# Editing a nanobody against a muconolactone isomerase domain

The surface this nanobody comes to cover is formed mostly by helices, with a short loop and part of a strand alongside. It belongs to a muconolactone isomerase domain-containing protein from the Bacteroidota/Chlorobiota group. Every structure and binding outcome here comes from computation, not experiment.

Target sequence: MVEFGLPAVFTEDFVRLIPRQRDFVNRLLAEGKIKSYSLAMDRSRVWVVFAATSEYEVMESIGQFPLVEYMTPNIMELAFHNAQDMVLQFSMN

Starting nanobody: QVQLQESGGGSVQAGGSLTLSCAASGYTLSKYLSGWFRQAPGKENEGVAAILGKKGITTYADSVKGRFTISRDNAKDTVYLRMNSLKPEDTAIYYCASSGLDYETLEPKYYWGQGTQVTVSS

Co-folded model of the target and the binder:
């Protein structure tokens, strides 16, 4: 899991990159490289659960984030991750 | 144009030390992931060490933990690999690499140096 600190003020340059960040993260979700991402209600933090074989793989993905220079990552290896399974084609939306 | 130039390779006896350098031009190393890969004869490329972002978060391959140290001089756009307690198994061509994203196309960008030979004799 990676916890990201976000800046207190979203500058114009930051906001301009949000669509590219969203598109990249959605690609990672579709490819199965990340399991989930969540934004805090106060927009101070994002949490991303990576499906990766090494810390290097996680760092490579983070380094490609359009917003990487505005984010402060903290990488934590999980002993386990339990989440509600996605039900294919029956109750997904 | 982005260029990565390695230096500091050579021959050393087992138990010895070497420090590799990688100088970047046309690229700000401190913003992105940069690091070292190696390729031994007849083997695939192996990631050795990497350093990420302004805070310099590091990771190492298990085979080099405790022996190798990656560091970066942001003023010179240079990344270093300090290799201690070298073993014959560390013999390889060492490549400096950096990765990022083309924000216009959302395609990964990878930059590689030419490689520097490290030879560790018994």
């Amino acid at each position: 899991m990676v916890e990201f600190g976000l800046p207190a003020v979203f500058t114009e340059d930051f906001v301009r990159l949000i669509p590219r960040q969203r598109d990249f993260v959605n690609r990672l979700l579709a490819e199965g490289k990340i399991k989930s991402y969540s934004l805090a209600m106060d927009r101070s933090r994002v949490w991303v659960v990576f499906a990766a074989t090494s810390e290097y793989e996680v760092m490579e993905s983070i380094g490609q984030f359009p917003l990487v220079e505005y984010m402060t990552p903290n990488i934590m290896e999980l002993a386990f991750h339990n989440a509600q399974d996605m039900v294919l084609q029956f109750s997904m939306n | 144009q982005v260029q990565l130039q390695e230096s500091g390779g050579g021959s050393v006896q087992a138990g010895g030390s070497l420090t590799l350098s990688c100088a970047a031009s046309g690229y700000t190393l401190s913003k992105y992931l940069s690091g070292w890969f190696r390729q031994a004869p007849g083997k695939e490329n192996e990631g050795v060490a990497a350093i990420l972002g302004k805070k310099g978060i590091t990771t190492y391959a298990d085979s080099v933990k405790g022996r190798f140290t990656i560091s970066r001089d942001n003023a010179k756009d240079t990344v270093y690999l300090r290799m201690n307690s070298l073993k014959p198994e560390d013999t390889a061509i060492y490549y400096c690499a950096s990765s990022g994203l083309d924000y216009e196309t959302l395609e990964p960008k990878y930059y590689w140096g030419q490689g520097t030979q490290v030879t560790v004799s018994s």

Numbering runs sequentially along each chain, not by an antibody scheme. Edited residues are always the nanobody's, and CDR1, CDR2 and CDR3 are its binding loops. Each trial edits the reference, the best design so far. The first reference is the starting nanobody, which cannot be placed reliably on the target, so its residues have no known contacts.

## Trial 1: Gly100Met, Leu101Val, Tyr103Phe

What happens when CDR3 trades a flexible glycine for methionine, shortens a leucine and loses a tyrosine hydroxyl?

The design ranks lower. Its position remains uncertain, so no contact explains the drop.

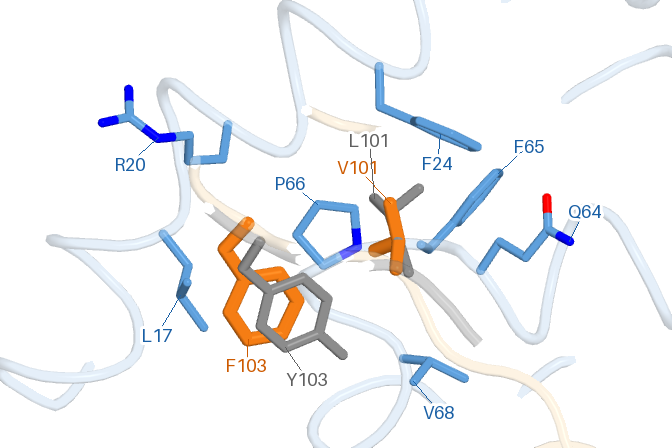
Tyr103Phe and Leu101Val near target Leu17, Phe24 and Pro66, with old side chains in gray, new ones in orange and target residues in blue. These views use one predicted model apiece and draw its polar contacts as dashes; the text counts only contacts that most of the models share.

## Trial 2: Leu52Phe, Glu104Arg, Leu106Phe

How do aromatic rings in CDR2 and CDR3 fare alongside a charge reversal in CDR3?

This variant is predicted to bind worse, and no dependable binding mode emerges.

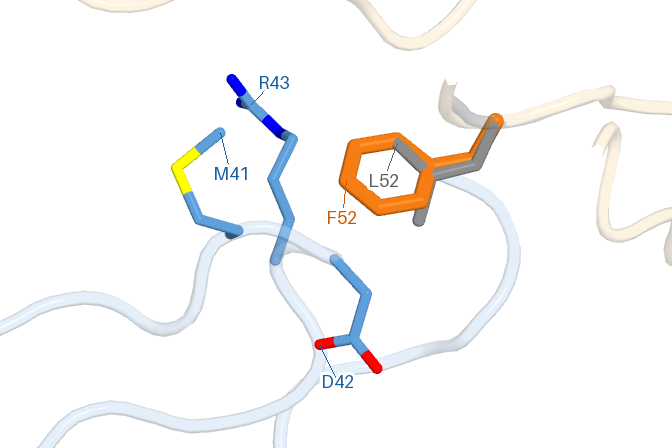
Leu52Phe with target Met41, Asp42 and Arg43, the old binder overlaid on the new pose.

## Trial 3: Thr58Val, Leu101Glu, Tyr103Gln

What if CDR2 loses a hydroxyl while two large CDR3 side chains become more polar?

A weaker binder is expected. The model is too unsure of its placement to show why.

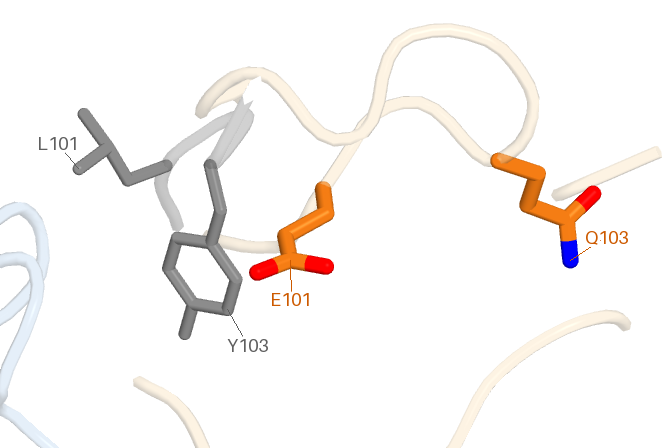
Tyr103Gln and Leu101Glu, the old binder overlaid on the new pose, with no target residue close enough to draw.

## Trial 4: Leu52His, Thr59Val, Pro108Ser

What comes of a polar ring and a nonpolar valine in CDR2, plus the removal of a rigid CDR3 proline?

The combination ranks worse, again without a trustworthy interface.

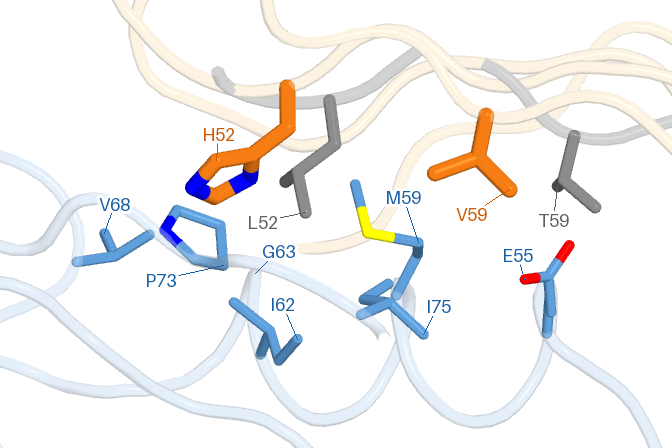
Leu52His and Thr59Val with target Glu55, Met59, Ile62 and Ile75.

## Trial 5: Tyr32Trp, Leu52Ala, Thr59Ile

How does a larger CDR1 ring work with one smaller and one greasier side chain in CDR2?

Together the edits are predicted to be harmful. Where the nanobody sits is still unresolved.

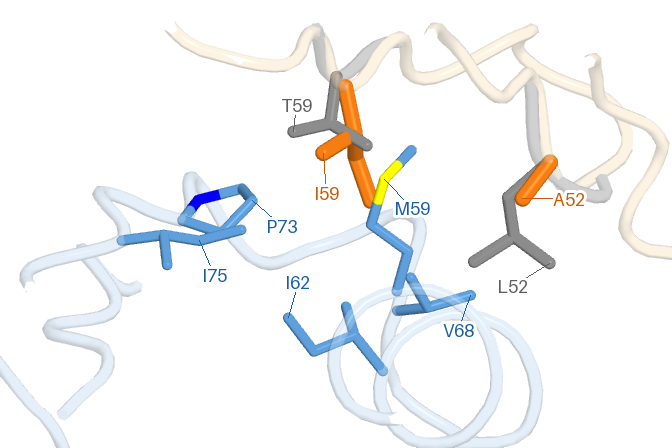
Thr59Ile and Leu52Ala with target Met59, Ile62 and Pro73, the old binder overlaid on the new pose.

## Trial 6: Tyr32His, Ile51Phe, Leu52Tyr

What follows when the CDR1 ring shrinks and two adjacent CDR2 residues turn aromatic?

The result ranks below the reference and offers no reliable contacts to interpret.

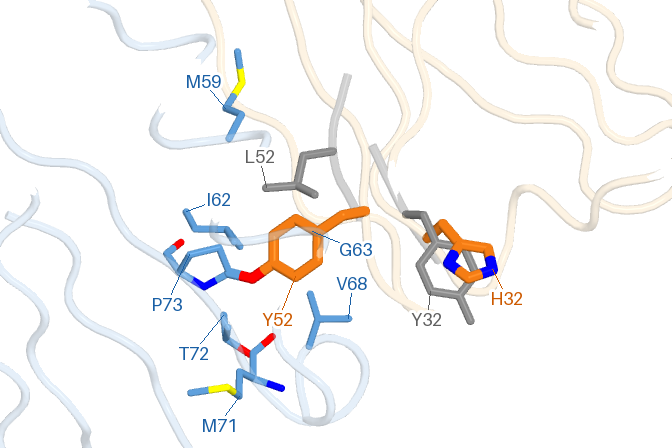
Leu52Tyr and Tyr32His with target Met59, Ile62, Val68 and Pro73.

## Trial 7: Tyr103Ile, Pro108His

What is the effect of replacing a CDR3 tyrosine with a branched hydrocarbon, and the loop's proline with histidine?

Predicted binding is worse, and the orientation stays in doubt.

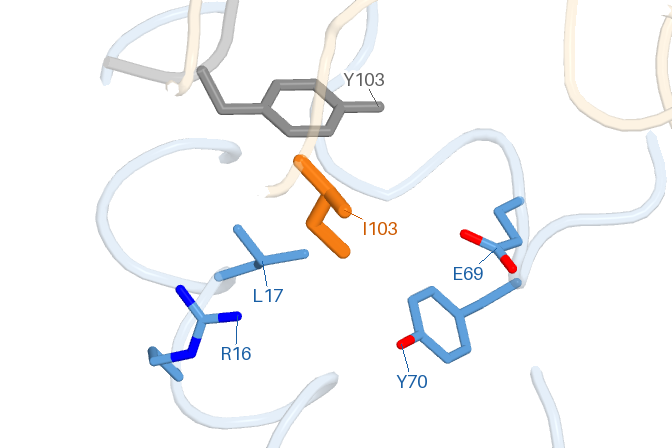
Tyr103Ile with target Arg16, Leu17, Glu69 and Tyr70, the old binder overlaid on the new pose.

## Trial 8: Leu52His, Ile57Glu, Thr105Ile

Suppose CDR2 becomes more polar and acidic while CDR3 gains a hydrophobic residue. How does the design compare?

It ranks lower, with no settled placement to suggest a cause.

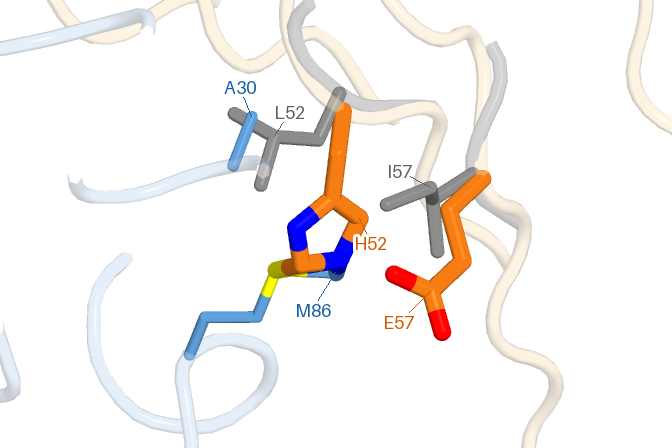
Leu52His and Ile57Glu with target Ala30 and Met86, the old binder overlaid on the new pose.

## Trial 9: Leu52Arg, Thr59Gly, Leu106Phe

What do a positive charge and a glycine in CDR2 do when paired with a ring in CDR3?

The design is expected to be a weaker binder. It too lacks a credible docking position, and the starting nanobody remains the reference.

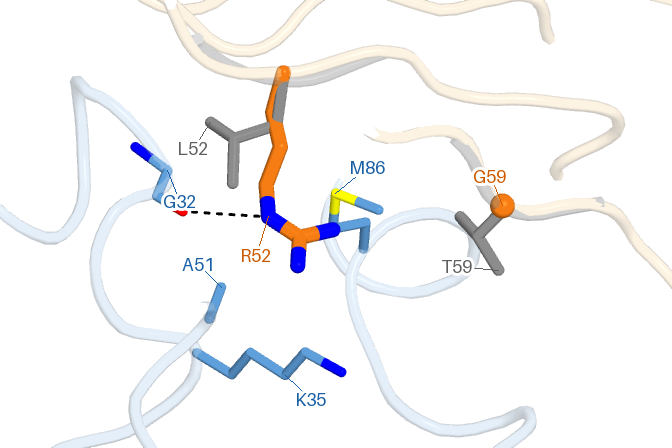
Leu52Arg and Thr59Gly with target Gly32, Lys35, Ala51 and Met86, the old binder overlaid on the new pose.

## Trial 10: Leu33Phe, Leu101Tyr, Tyr110Arg

What happens if leucines in CDR1 and CDR3 become aromatic and a CDR3 tyrosine becomes positively charged?

The design ranks far higher and becomes the reference, carrying all three edits forward. A defined interface appears. Phe33 lies against the target's Tyr56, Met59 and Glu60, Tyr101 rests on its Pro66, and Arg110 forms a salt bridge with its Glu60.

Aromatic rings pack well against methionine and proline, and arginine complements glutamate. These matches plausibly anchor the nanobody together, though no single edit can take the credit.

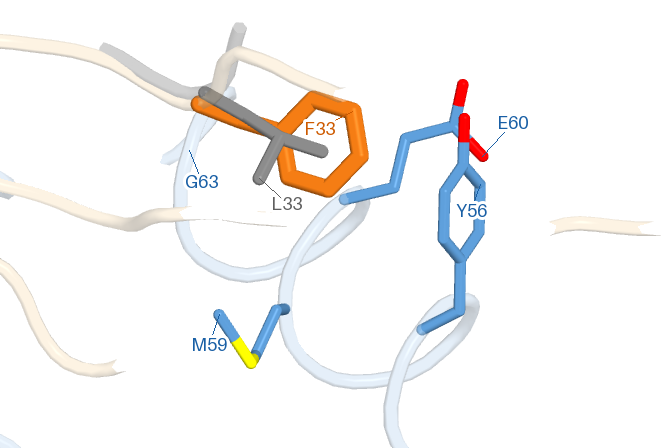
Leu33Phe with target Tyr56, Met59, Glu60 and Gly63.

## Trial 11: Phe33Met, Tyr101Leu, Lys109Ile

Phe33 covers the target's Tyr56, Met59 and Glu60, Tyr101 meets its Pro66, and Lys109 grazes its Gln64. What if all three become nonpolar side chains without rings?

The variant is predicted to bind far worse, and the defined placement disappears. Arg110 is still present, so it is not sufficient in this setting. Flat, rigid rings may provide a fit that methionine and leucine cannot, although the Lys109 edit could also contribute.

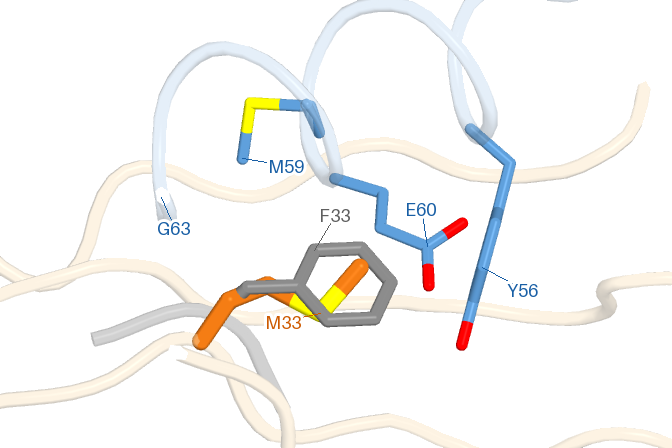
Phe33Met with target Tyr56, Met59, Glu60 and Gly63.

## Trial 12: Lys31Arg, Leu52Val

Lys31 packs against the target's Glu69 and forms a salt bridge with it, while Leu52 touches its Met59 and Ile62. How do two conservative swaps fare?

The pair ranks worse. Arg31 finds no stable partner, and Val52 keeps Met59 but loses Ile62. The nanobody's Thr59 also loses target Tyr56, and its Ser99 loses a hydrogen bond to the backbone of target Glu60. Valine is probably too short to span the patch, and keeping a charge does not guarantee keeping a salt bridge.

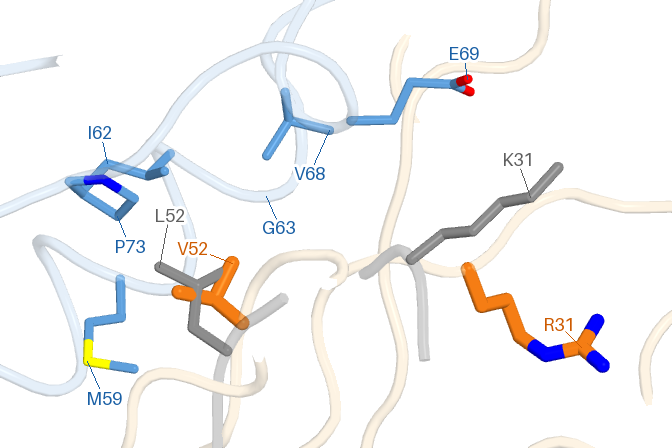
Leu52Val and Lys31Arg with target Met59, Ile62 and Glu69.

## Trial 13: Gly100Ile, Tyr103Arg

Gly100 only brushes the target's Gly63 and Gln64. Tyr103 packs on target Leu17 and hydrogen-bonds to the backbone of Pro66. What comes of adding bulk at the first position and charge at the second?

The design ranks better, and both edits enter the reference. Arg103 forms salt bridges with the target's Asp13 and Glu69, despite lying near the like charge of its Arg16. Ile100 touches as lightly as glycine did. The nanobody's Ser99 and Arg110 gain packing on target Glu60, while Ser99 stops packing on Gln64.

The two salt bridges seem the likeliest source of the gain, but isoleucine may also stiffen the loop, and the edits are not tested separately.

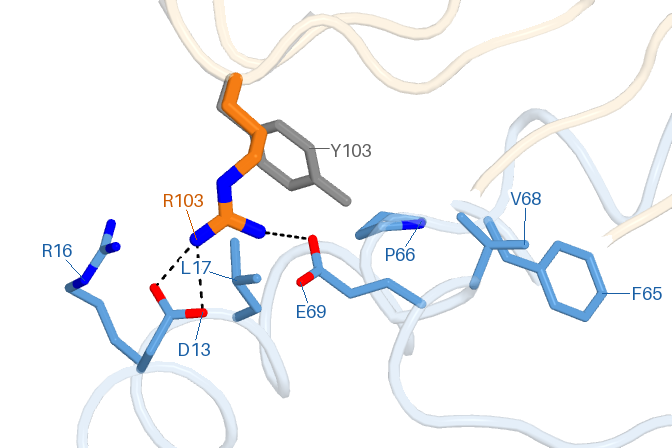
Tyr103Arg with target Asp13, Arg16, Leu17 and Glu69.

## Trial 14: Thr59Arg, Pro108Tyr

Thr59 hydrogen-bonds to the target's Glu55 and packs against that residue, Tyr56 and Met59. Pro108 sits on the target's Phe24 and Gln64. What happens when both grow larger?

A far weaker binder is expected, and the model can no longer place it reliably. Arginine might seem suited to Glu55, but both original residues are compact and already in contact. Crowding, or a change in CDR3 shape without its proline, could explain the loss.

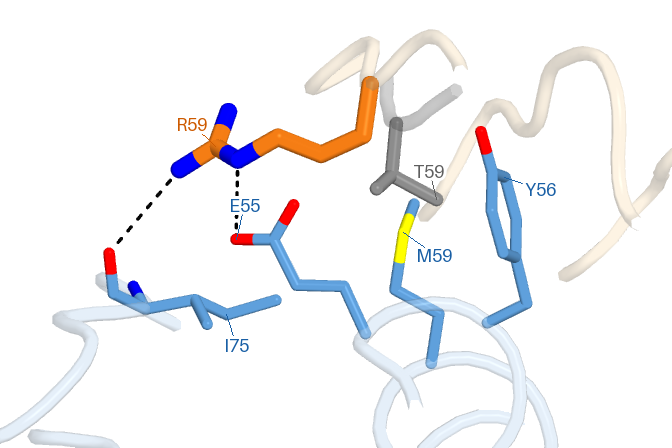
Thr59Arg with target Glu55, Tyr56, Met59 and Ile75.

## Trial 15: Leu52Ala, Tyr101Phe

Leu52 spans the target's Met59 and Ile62, and Tyr101 now touches both its Phe65 and Pro66. What is the effect of trimming the leucine and removing the tyrosine's hydroxyl?

These edits are predicted to be very harmful. Ala52 hardly reaches Met59, and Phe101 keeps only Pro66. The nanobody's Phe37 picks up target Tyr56 as its Thr59 loses that contact. Its Ser99 rearranges around target Glu60 and Gln64, and its Arg110 stops packing on Glu60.

As with valine, a shorter residue at position 52 appears to leave the hydrophobic patch underfilled. The hydroxyl's share of the loss is unclear.

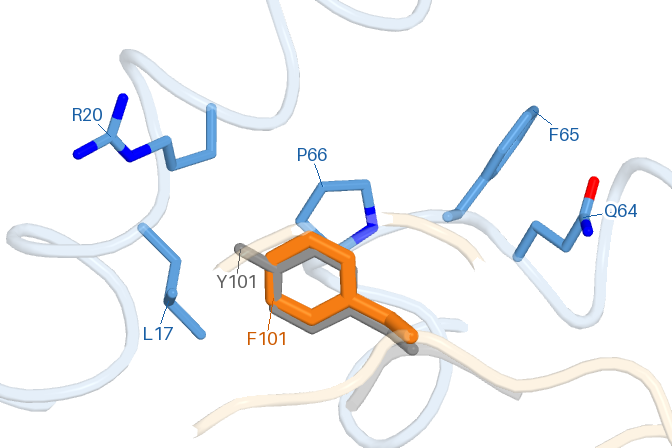
Tyr101Phe with target Leu17, Arg20, Gln64, Phe65 and Pro66.

## Trial 16: Phe33Leu, Ile100Arg, Tyr101Leu

Phe33 contacts the target's Tyr56, Met59 and Glu60, Ile100 skims its Gly63 and Gln64, and Tyr101 lies on its Phe65 and Pro66. What if the original leucines return, with an arginine at position 100?

The design ranks far lower. Leu33 keeps Met59 and Glu60 but trades Tyr56 for Gly63, Leu101 shifts to target Leu17, and Arg100 has no lasting contact. The nanobody's Tyr32 and Ile57 gain contacts with target Glu69 and Met59, respectively, but its Ser99 loses its hold on Glu60 and its Arg103 no longer pairs with Asp13.

This again suggests that the rings help seat the loops, though the unpaired arginine may share the blame.

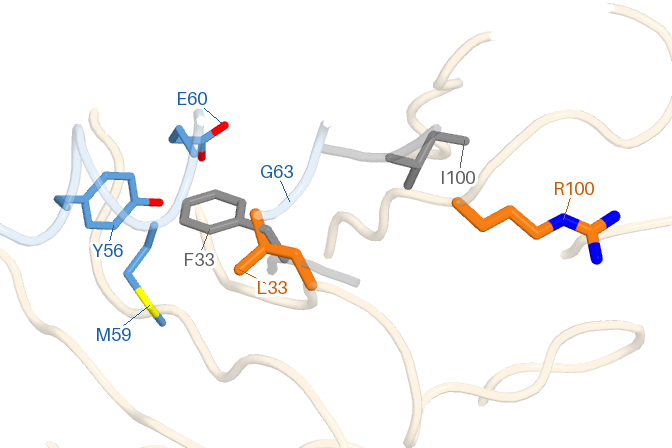
Phe33Leu and Ile100Arg with target Tyr56, Met59, Glu60 and Gly63.

## Trial 17: Lys31His, Ile51Tyr, Tyr101Asn

Lys31 pairs with the target's Glu69, Ile51 makes slight contact with its Met59, and Tyr101 packs on its Phe65 and Pro66. How do histidine, tyrosine and asparagine perform in their places?

Binding is predicted to be worse. His31, usually uncharged, touches Glu69 without a salt bridge, and Tyr51 remains marginal. Asn101 loses Phe65 but packs on Gln64 and Pro66 and hydrogen-bonds to the Gln64 backbone.

The nanobody's Ala50 gains target Met59 and its Ser99 bonds to Gln64, while its Lys109 loses a backbone hydrogen bond to Gln64 and its Arg103 loses Asp13. The new contacts apparently do not make up for two lost salt bridges and a missing ring.

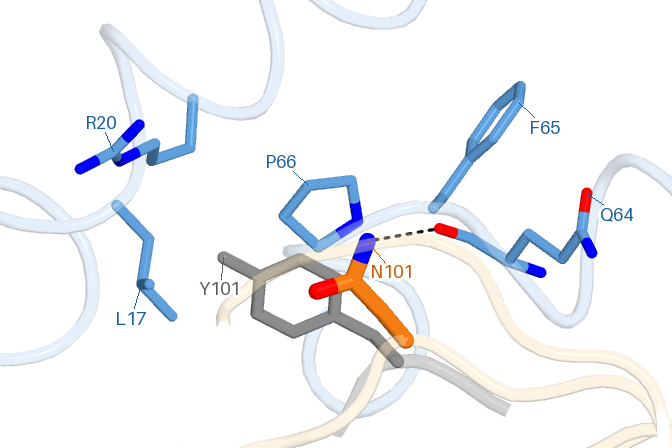
Tyr101Asn with target Leu17, Arg20, Gln64, Phe65 and Pro66.

## The best design

The design from trial 13 is the best overall, carrying Leu33Phe, Gly100Ile, Leu101Tyr, Tyr103Arg and Tyr110Arg. It ranks far higher than the start, and its predicted interface is moderately confident.

Final nanobody: QVQLQESGGGSVQAGGSLTLSCAASGYTLSKYFSGWFRQAPGKENEGVAAILGKKGITTYADSVKGRFTISRDNAKDTVYLRMNSLKPEDTAIYYCASSIYDRETLEPKRYWGQGTQVTVSS

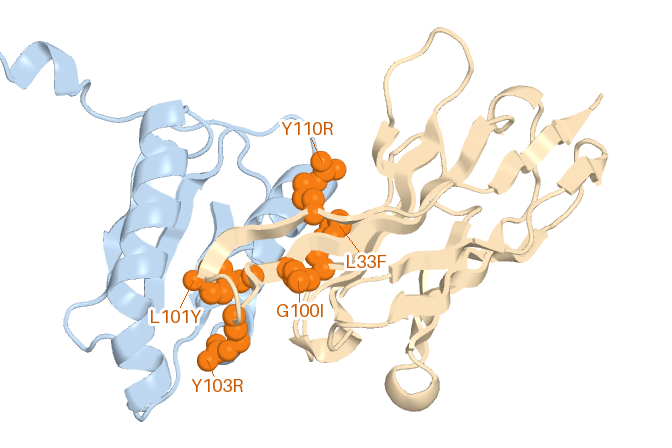
The final complex, with the target in pale blue, the binder in pale orange and side chains that differ from the start as orange spheres.

## What this target wants from a binder

The predictions favor aromatic rings at two nanobody positions: phenylalanine at 33 against the target's Tyr56, Met59 and Glu60, and tyrosine at 101 against its Phe65 and Pro66. Leucine at 52 adds the reach to cover the target's Met59 and Ile62.

They also favor positive charges that meet the target's acids: Lys31 with Glu69, Arg103 with Asp13 and Glu69, and Arg110 with Glu60. Compact residues complete the fit, with the nanobody's Thr59 bonding to target Glu55, its Ser99 to the Glu60 backbone, and its Pro108 resting on Phe24 and Gln64.

The predictions argue against removing the rings, shortening Leu52, replacing Lys31, enlarging Thr59 and Pro108 together, or adding a charge that has no partner. Since every trial combines edits, these preferences are inferred from groups of changes rather than established one position at a time.